The binder, a 64-residue helical minibinder, covered a patch of short helices and neighboring loops on a nuclear transport factor 2 family protein from Rhodobacterales. The structures here were modeled, so every effect on binding is a prediction, not a measurement.

Target: MKHLILTTVLLAAPAATLADSAREIVTEGLAAVFVKRDLDTINRLFSEDYIQHNPMFPNGLDTLRGFAATSPPGFRYQIGNVIADEEQGLVAVHFRVEGFGPEPMIGVDMFRVADGRIVEHWDVLQPEVTDTVSGNPMWTPAEWPDPEAGSDARLDRPWFLADNRHARPMGKTLR

Starting binder: MEEEKEYLEEFMEKYKDDPEAIRKALVGYLIVIGAMAKMGIISKSSAKKLKKIIKKLLEKLEKE

The predicted pose of the binder on its target:
Amino acid sequence: MKHLILTTVLLAAPAATLADSAREIVTEGLAAVFVKRDLDTINRLFSEDYIQHNPMFPNGLDTLRGFAATSPPGFRYQIGNVIADEEQGLVAVHFRVEGFGPEPMIGVDMFRVADGRIVEHWDVLQPEVTDTVSGNPMWTPAEWPDPEAGSDARLDRPWFLADNRHARPMGKTLR
Amino acid sequence: MEEEKEYLEEFMEKYKDDPEAIRKALVGYLIVIGAMAKMGIISKSSAKKLKKIIKKLLEKLEKE
Repeated sequence: MKHLILTTVLLAAPAATLADSAREIVTEGLAAVFVKRDLDTINRLFSEDYIQHNPMFPNGLDTLRGFAATSPPGFRYQIGNVIADEEQGLVAVHFRVEGFGPEPMIGVDMFRVADGRIVEHWDVLQPEVTDTVSGNPMWTPAEWPDPEAGSDARLDRPWFLADNRHARPMGKTLR
Repeated sequence: MEEEKEYLEEFMEKYKDDPEAIRKALVGYLIVIGAMAKMGIISKSSAKKLKKIIKKLLEKLEKE
């Protein structure tokens, strides 16, 4: 009687659908607000009960919808270093923004992600100073993030650092 | 100011079939203007002019 050794190799790699990371959710959310101006993506990625800690803004999404509608001429939000604690769902984004007044601002945006949605935000900002004691800029671009996670838009123009050339706003004061 | 109006008009055209979304965004725009003036990013005079424009757009939305 024969003994058939059946090579049943089966590895159907499961088509596991991985949940988006907190980093990816925040990156896509920022792009929806500042680049794509996509209200539907804002409504999908942000909680309607969004908790705001910036002292100038209320809770909820109306402020973000307003930012999407207003994106002033010359407005640009640039992502620098990103730090994500995926277990807590906390994402910090070191950013540079221009077109939000007479001078660019450097800041940190921090978000909490829960259940696949951005639920909470804190920030700090300060005016950009280019003539620094060290000669180093206040903000540096990160290396290119994954384009598929970030955006296909020009908000995420090629990260580059050309000394002070991106800090050429006209005005000095914020008043 | 002219460029800001064109930008807003393009945004409103994009969402013309969803006037409630436009209204929420215009309300949000008033919030942003107020905060920018309070922070000293724009002058109070500029904020007043922008708010007037946004309020007229909100009125037009209600009249259809």

Initially, the binder's first helix lay against target R37, L39 and the A68–P73 stretch. Its second crossed target M56–P58 and R65–T70, and the following loop reached target F100 and G101. All mutations were in the binder, each made on the parent sequence, meaning the best design so far.

## Mutant 1: E3F/Y7Q

Compared with the starting sequence, E3F/Y7Q was predicted to bind tighter. E3 had only grazed target P73, whereas F3 rested on target T70. Q7 gave up tyrosine's contacts, including a hydrogen bond to target R37, and hydrogen-bonded to target S71 instead. Binder E4 also gained hydrogen bonds along that loop, suggesting a closer polar fit. This became the parent sequence.

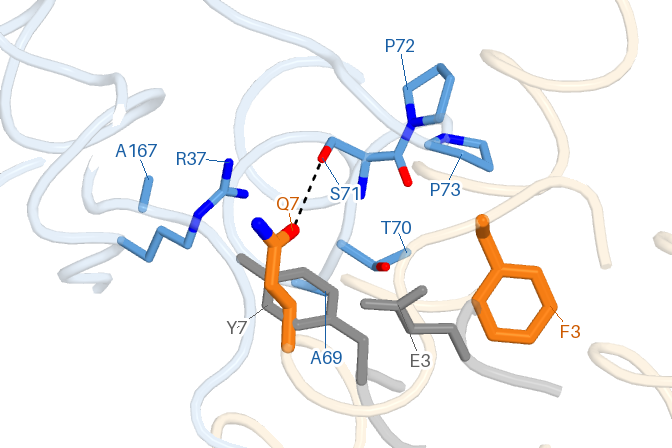
Y7Q and E3F near target R37 and A69–P73, with old side chains gray, new ones orange and target residues blue. These views use one predicted model apiece and draw its polar contacts as dashes; the text follows the consensus of the predictions, so the two can differ.

## Mutant 2: K5A/F11Y

Against the parent sequence, K5A/F11Y lost on predicted affinity. Position 5 had no steady contact either way. Y11 kept target A68 and A69 but lost L39, so the added hydroxyl may have suited this nonpolar patch poorly.

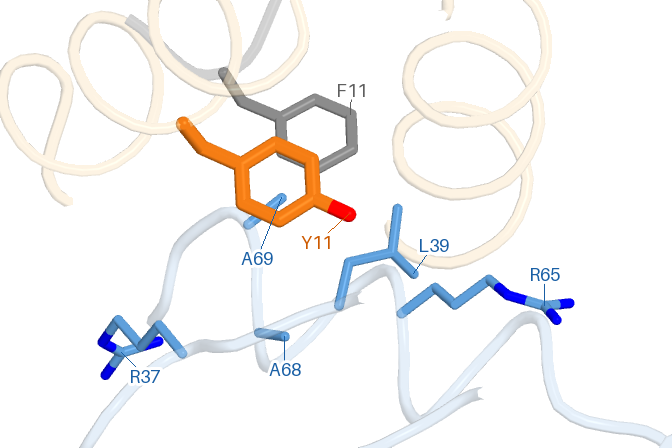
F11Y beside target L39, A68 and A69.

## Mutant 3: E6F/M36L

With E6F/M36L in place, modeled binding was about the same. Position 6 stayed off the interface, and L36 retained target F100 while losing P72. Neither mutation was kept.

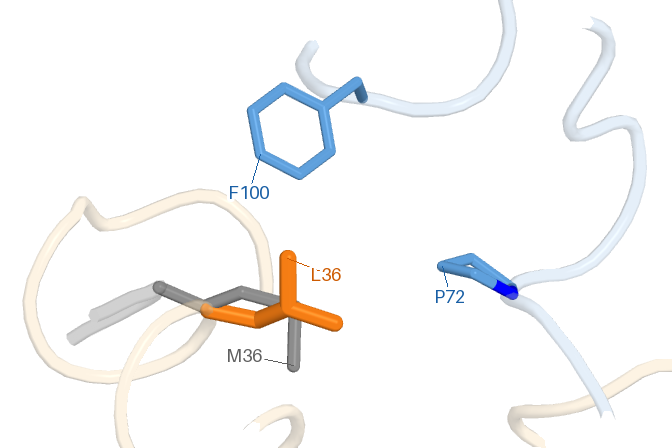
M36L beside target P72 and F100.

## Mutant 4: F3I/A21P/A25L

F3I/A21P/A25L was classed as strongly affinity-reducing in the prediction, and no reliable complex emerged. In the parent, A25 sat against target R65 and A21 brushed target L39. Leucine may have crowded the interface, or proline disturbed the helix.

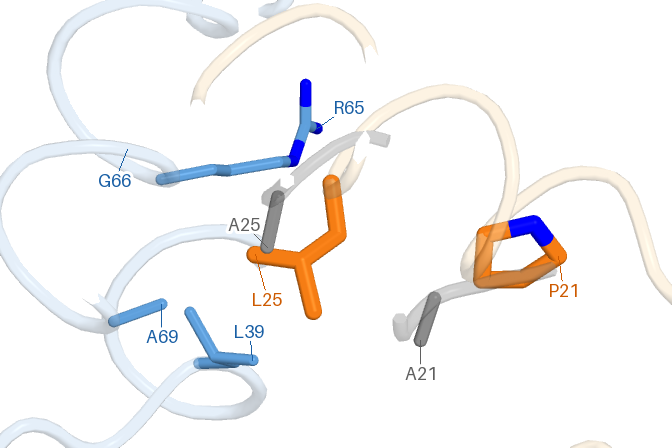
A25L and A21P near target L39, R65, G66 and A69.

## Mutant 5: Y15E/I41V

Predicted affinity was greatly diminished for Y15E/I41V. E15 still touched target L39 but lost tyrosine's hydrogen bond to its backbone, while V41 kept target F100 and G101. That points toward position 15, where a carboxylate near target D38 and D40 could also be repelled.

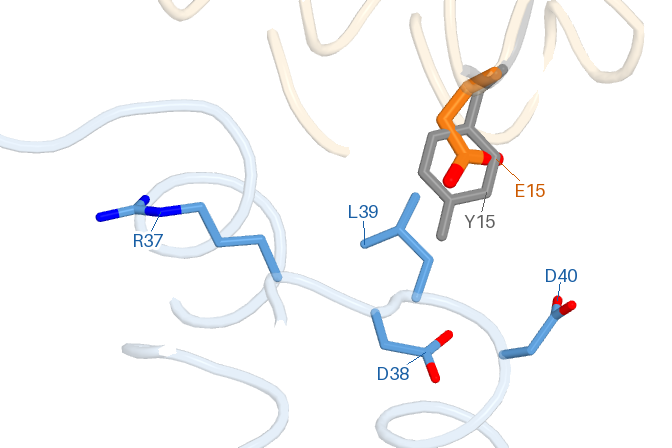
Y15E beside target R37–D40.

## Mutant 6: E4L/E6K/K24Q

Next to the parent sequence, E4L/E6K/K24Q was predicted to bind much more weakly. L4 lay along target T70–P73, but the hydrogen bonds from position 4 to target S71 and G74 disappeared. Added nonpolar contact apparently did not compensate. K6 made no steady contact, and Q24 only skimmed target R65.

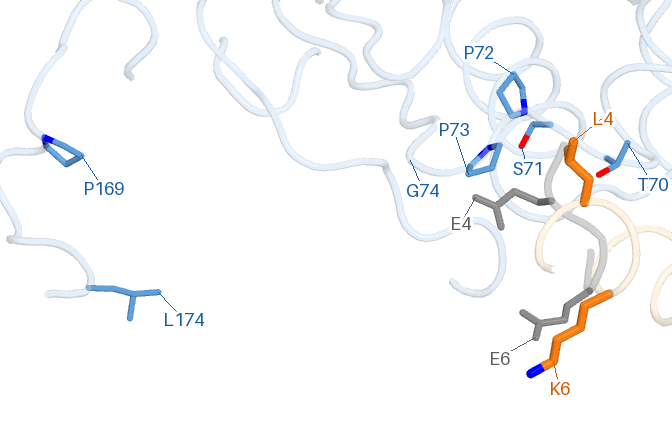
E4L and E6K near target T70–G74.

## Mutant 7: F11E/Y29R/A35L

F11E/Y29R/A35L lost heavily on predicted affinity, with no dependable pose. Charges replaced the rings covering target L39, A68 and A69 (F11) and target G66, T70 and S71 (Y29). Leucine also added bulk against target M56 and F57. Any of these could have been responsible.

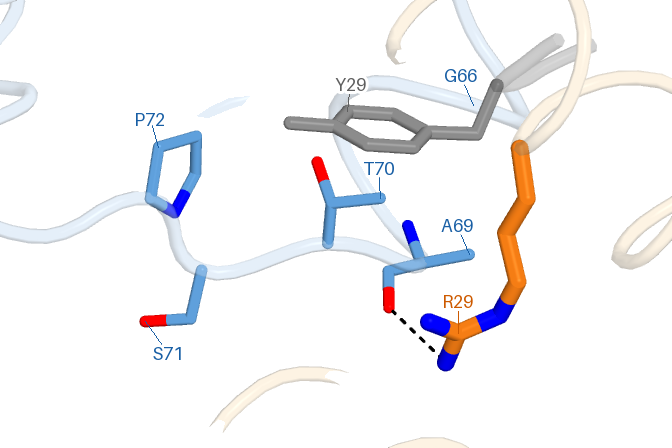
Y29R beside target G66 and A69–P72.

## Mutant 8: A25Q/M39V

With A25Q/M39V, expected binding was far weaker, and the binder could not be placed confidently. Glutamine may not have fitted where alanine met target R65, and valine probably lacked methionine's reach toward target M56 and F100.

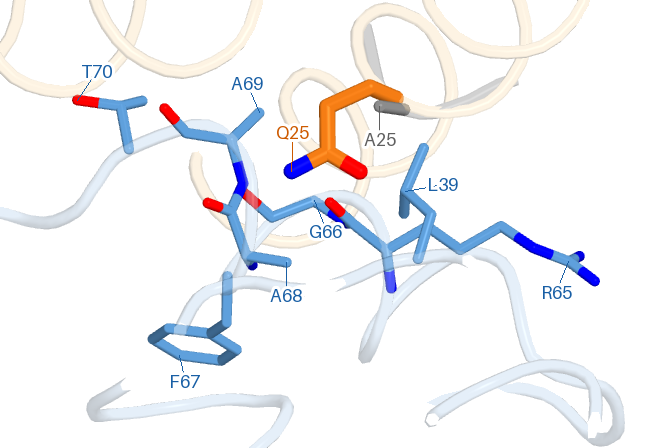
A25Q near target L39 and R65–T70, with the mutant overlaid on the parent's pose.

## Mutant 9: L8F/A25E/M39Y

L8F/A25E/M39Y came out as strongly affinity-reducing in the model, again without a trustworthy pose. L8 had contacted target A69, and M39 target M56 and F100. Glutamate might have paired with target R65, but all three side chains grew, so crowding was plausible.

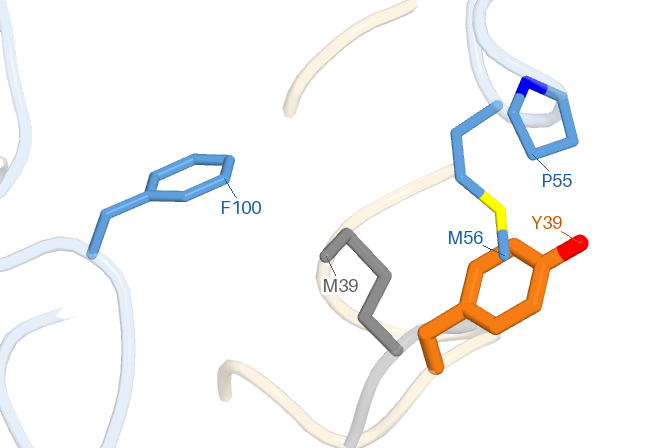
M39Y near target P55, M56 and F100, with the mutant overlaid on the parent's pose.

## Mutant 10: F3G/E4I/Y29F

Computed affinity fell sharply with F3G/E4I/Y29F. G3 lost target T70, I4 lacked the hydrogen bonds to target S71 and G74, and F29 no longer touched S71. Glycine may also have loosened the first helix.

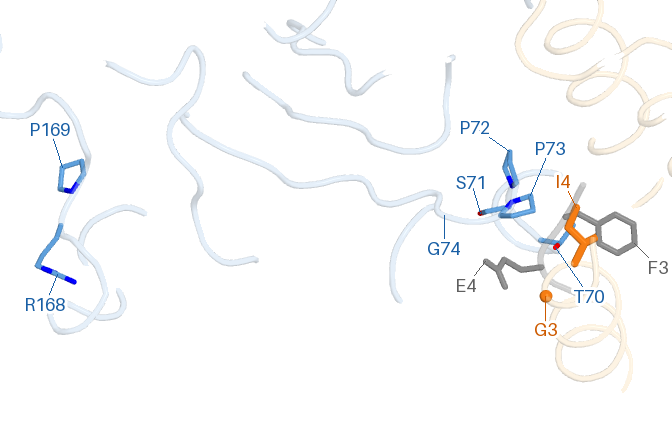
E4I and F3G near target T70–G74.

## Mutant 11: F3E/M36I

Relative to the parent sequence, F3E/M36I was predicted to bind more weakly. E3 traded packing on target T70 for a hydrogen bond to the target G74 backbone, which binder E4 lost. I36 kept target F100 but not P72.

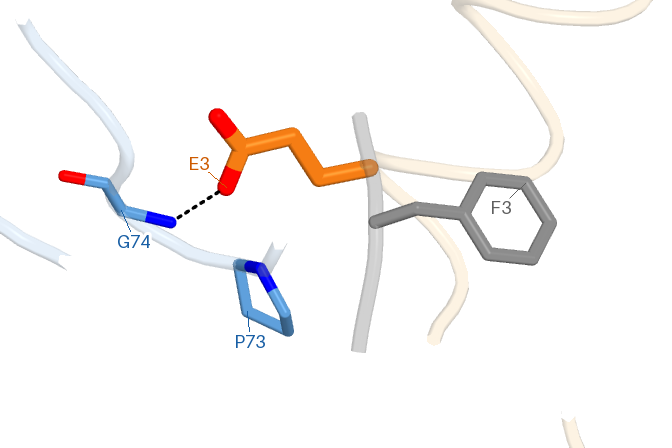
F3E near target P73 and G74, with the old binder overlaid on the new pose.

## Mutant 12: M1L/F3E

M1L/F3E also lost on predicted affinity. L1 made no steady contact, and E3 leaned on target P73 instead of T70. Binder E4 and Q7 again lost hydrogen bonds to the target loop. Two declines sharing F3E suggested that phenylalanine suited this position better than glutamate.

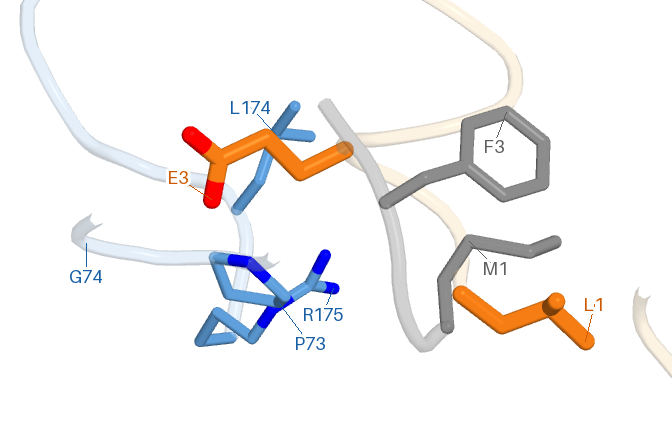
F3E and M1L near target P73 and G74, with the old binder overlaid on the new pose.

## Mutant 13: V27Y/Y29A/I31L

With V27Y/Y29A/I31L, modeled binding was weaker. A29 kept target T70 but lost G66 and S71, L31 loosened its contact with target P58, and Y27 merely brushed target D62. Reduced packing along the second helix was a likely cause.

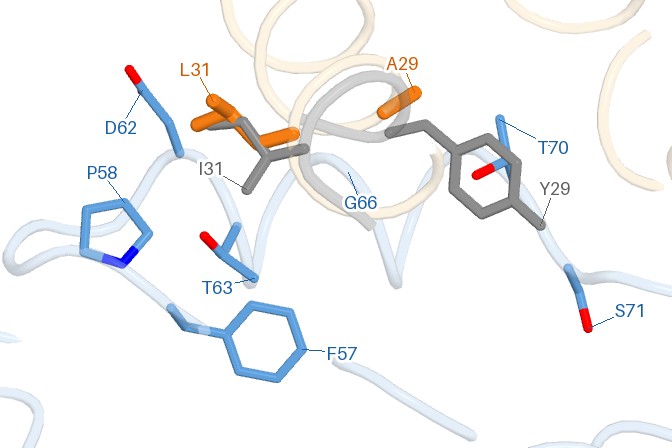
Y29A and I31L near target P58, D62, G66, T70 and S71.

## Mutant 14: M36L/I41A/I54V

M36L/I41A/I54V was predicted to be affinity-enhancing and became the parent sequence. L36 still touched target P72 and F100, A41 still touched target F100 and G101, and V54 stayed off the interface. The first helix shifted, with Q7 and L8 gaining target T70 as F3 and E4 lost it. Similar shifts had occurred in weaker mutants, so the contacts did not explain the gain.

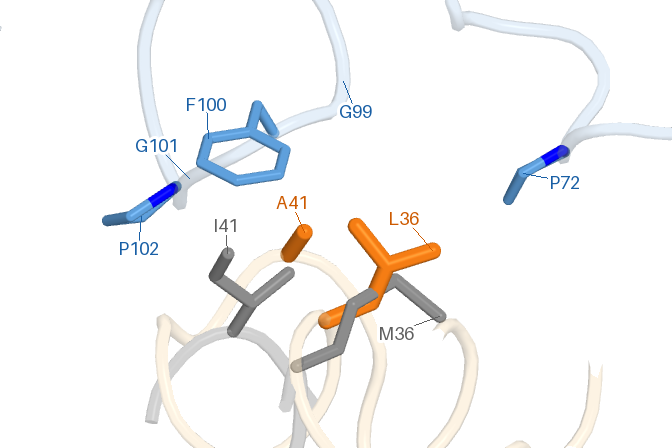
I41A and M36L beside target P72 and G99–P102.

## Mutant 15: A35G/G40A

Predicted affinity was diminished for A35G/G40A. Without alanine's methyl group, position 35 hardly reached target M56 and F57. A40 gained firmer contact with target P102, but apparently not enough to compensate, and removing a loop glycine may have added strain.

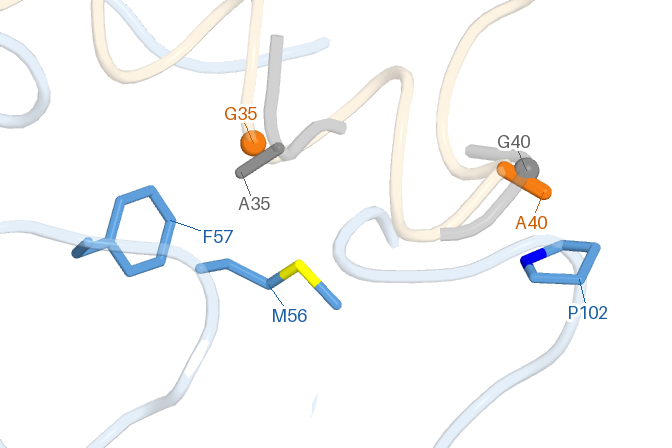
A35G and G40A near target M56, F57 and P102.

## Mutant 16: F3L/I31M

F3L/I31M and the parent sequence were predicted to bind about equally. L3 lost phenylalanine's contacts with target P72 and P73, and M31 kept target T63 but not P58. Those contacts therefore seemed dispensable here, though the parent was retained.

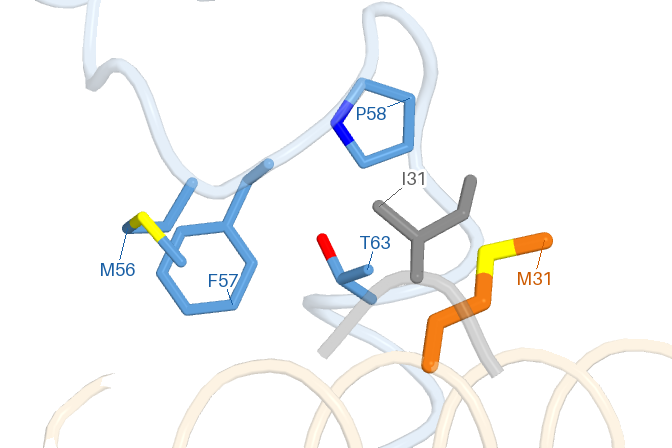
I31M near target M56–P58 and T63.

## Mutant 17: Y15L/G28E

Against the parent sequence, Y15L/G28E lost badly on predicted affinity and gave no credible pose. Leucine could not supply tyrosine's hydrogen bond to the target L39 backbone. G28 had lain close to target D62, T63 and G66, where glutamate could both clash and repel the aspartate.

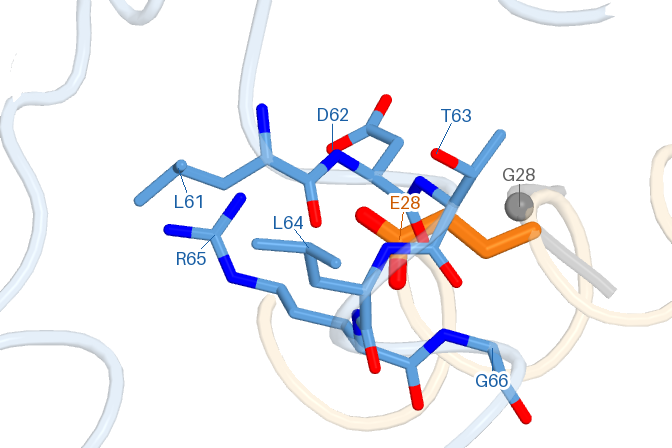
G28E near target L61–G66, with the mutant overlaid on the parent's pose.

## The final design

The best design was mutant 14, carrying E3F/Y7Q/M36L/I41A/I54V. It was predicted to bind far better than the start, with a confidently modeled interface.

Final binder: MEFEKEQLEEFMEKYKDDPEAIRKALVGYLIVIGALAKMGAISKSSAKKLKKIVKKLLEKLEKE

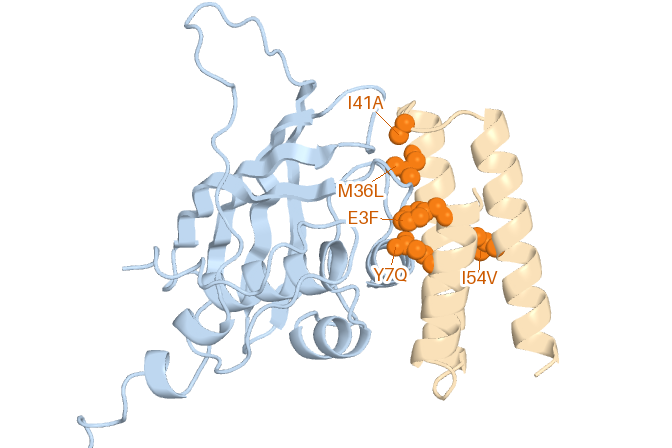
The final complex, with the target pale blue, the binder pale orange and side chains differing from the start as orange spheres.

## What the predictions favor

On the binder's first helix, the predictions favored F11 against target L39 and A69, with Y15 hydrogen-bonding to the L39 backbone. Along the target's T70–P73 loop, they favored polar Q7 and E4 beside a hydrophobic residue at binder position 3.

On the second helix, they favored small residues at binder positions 25, 28 and 35, where the target came close, and aromatic Y29 over target G66 and T70. Binder I31, V32, L36 and M39 supplied nonpolar packing across target M56, P58, F67 and F100, while alanine sufficed at binder position 41.

The mutations to avoid were those adding bulk at the small positions, charging the aromatic ones, removing the Y15 hydroxyl or making position 4 hydrophobic. Because every mutant combined mutations, these preferences remain inferences.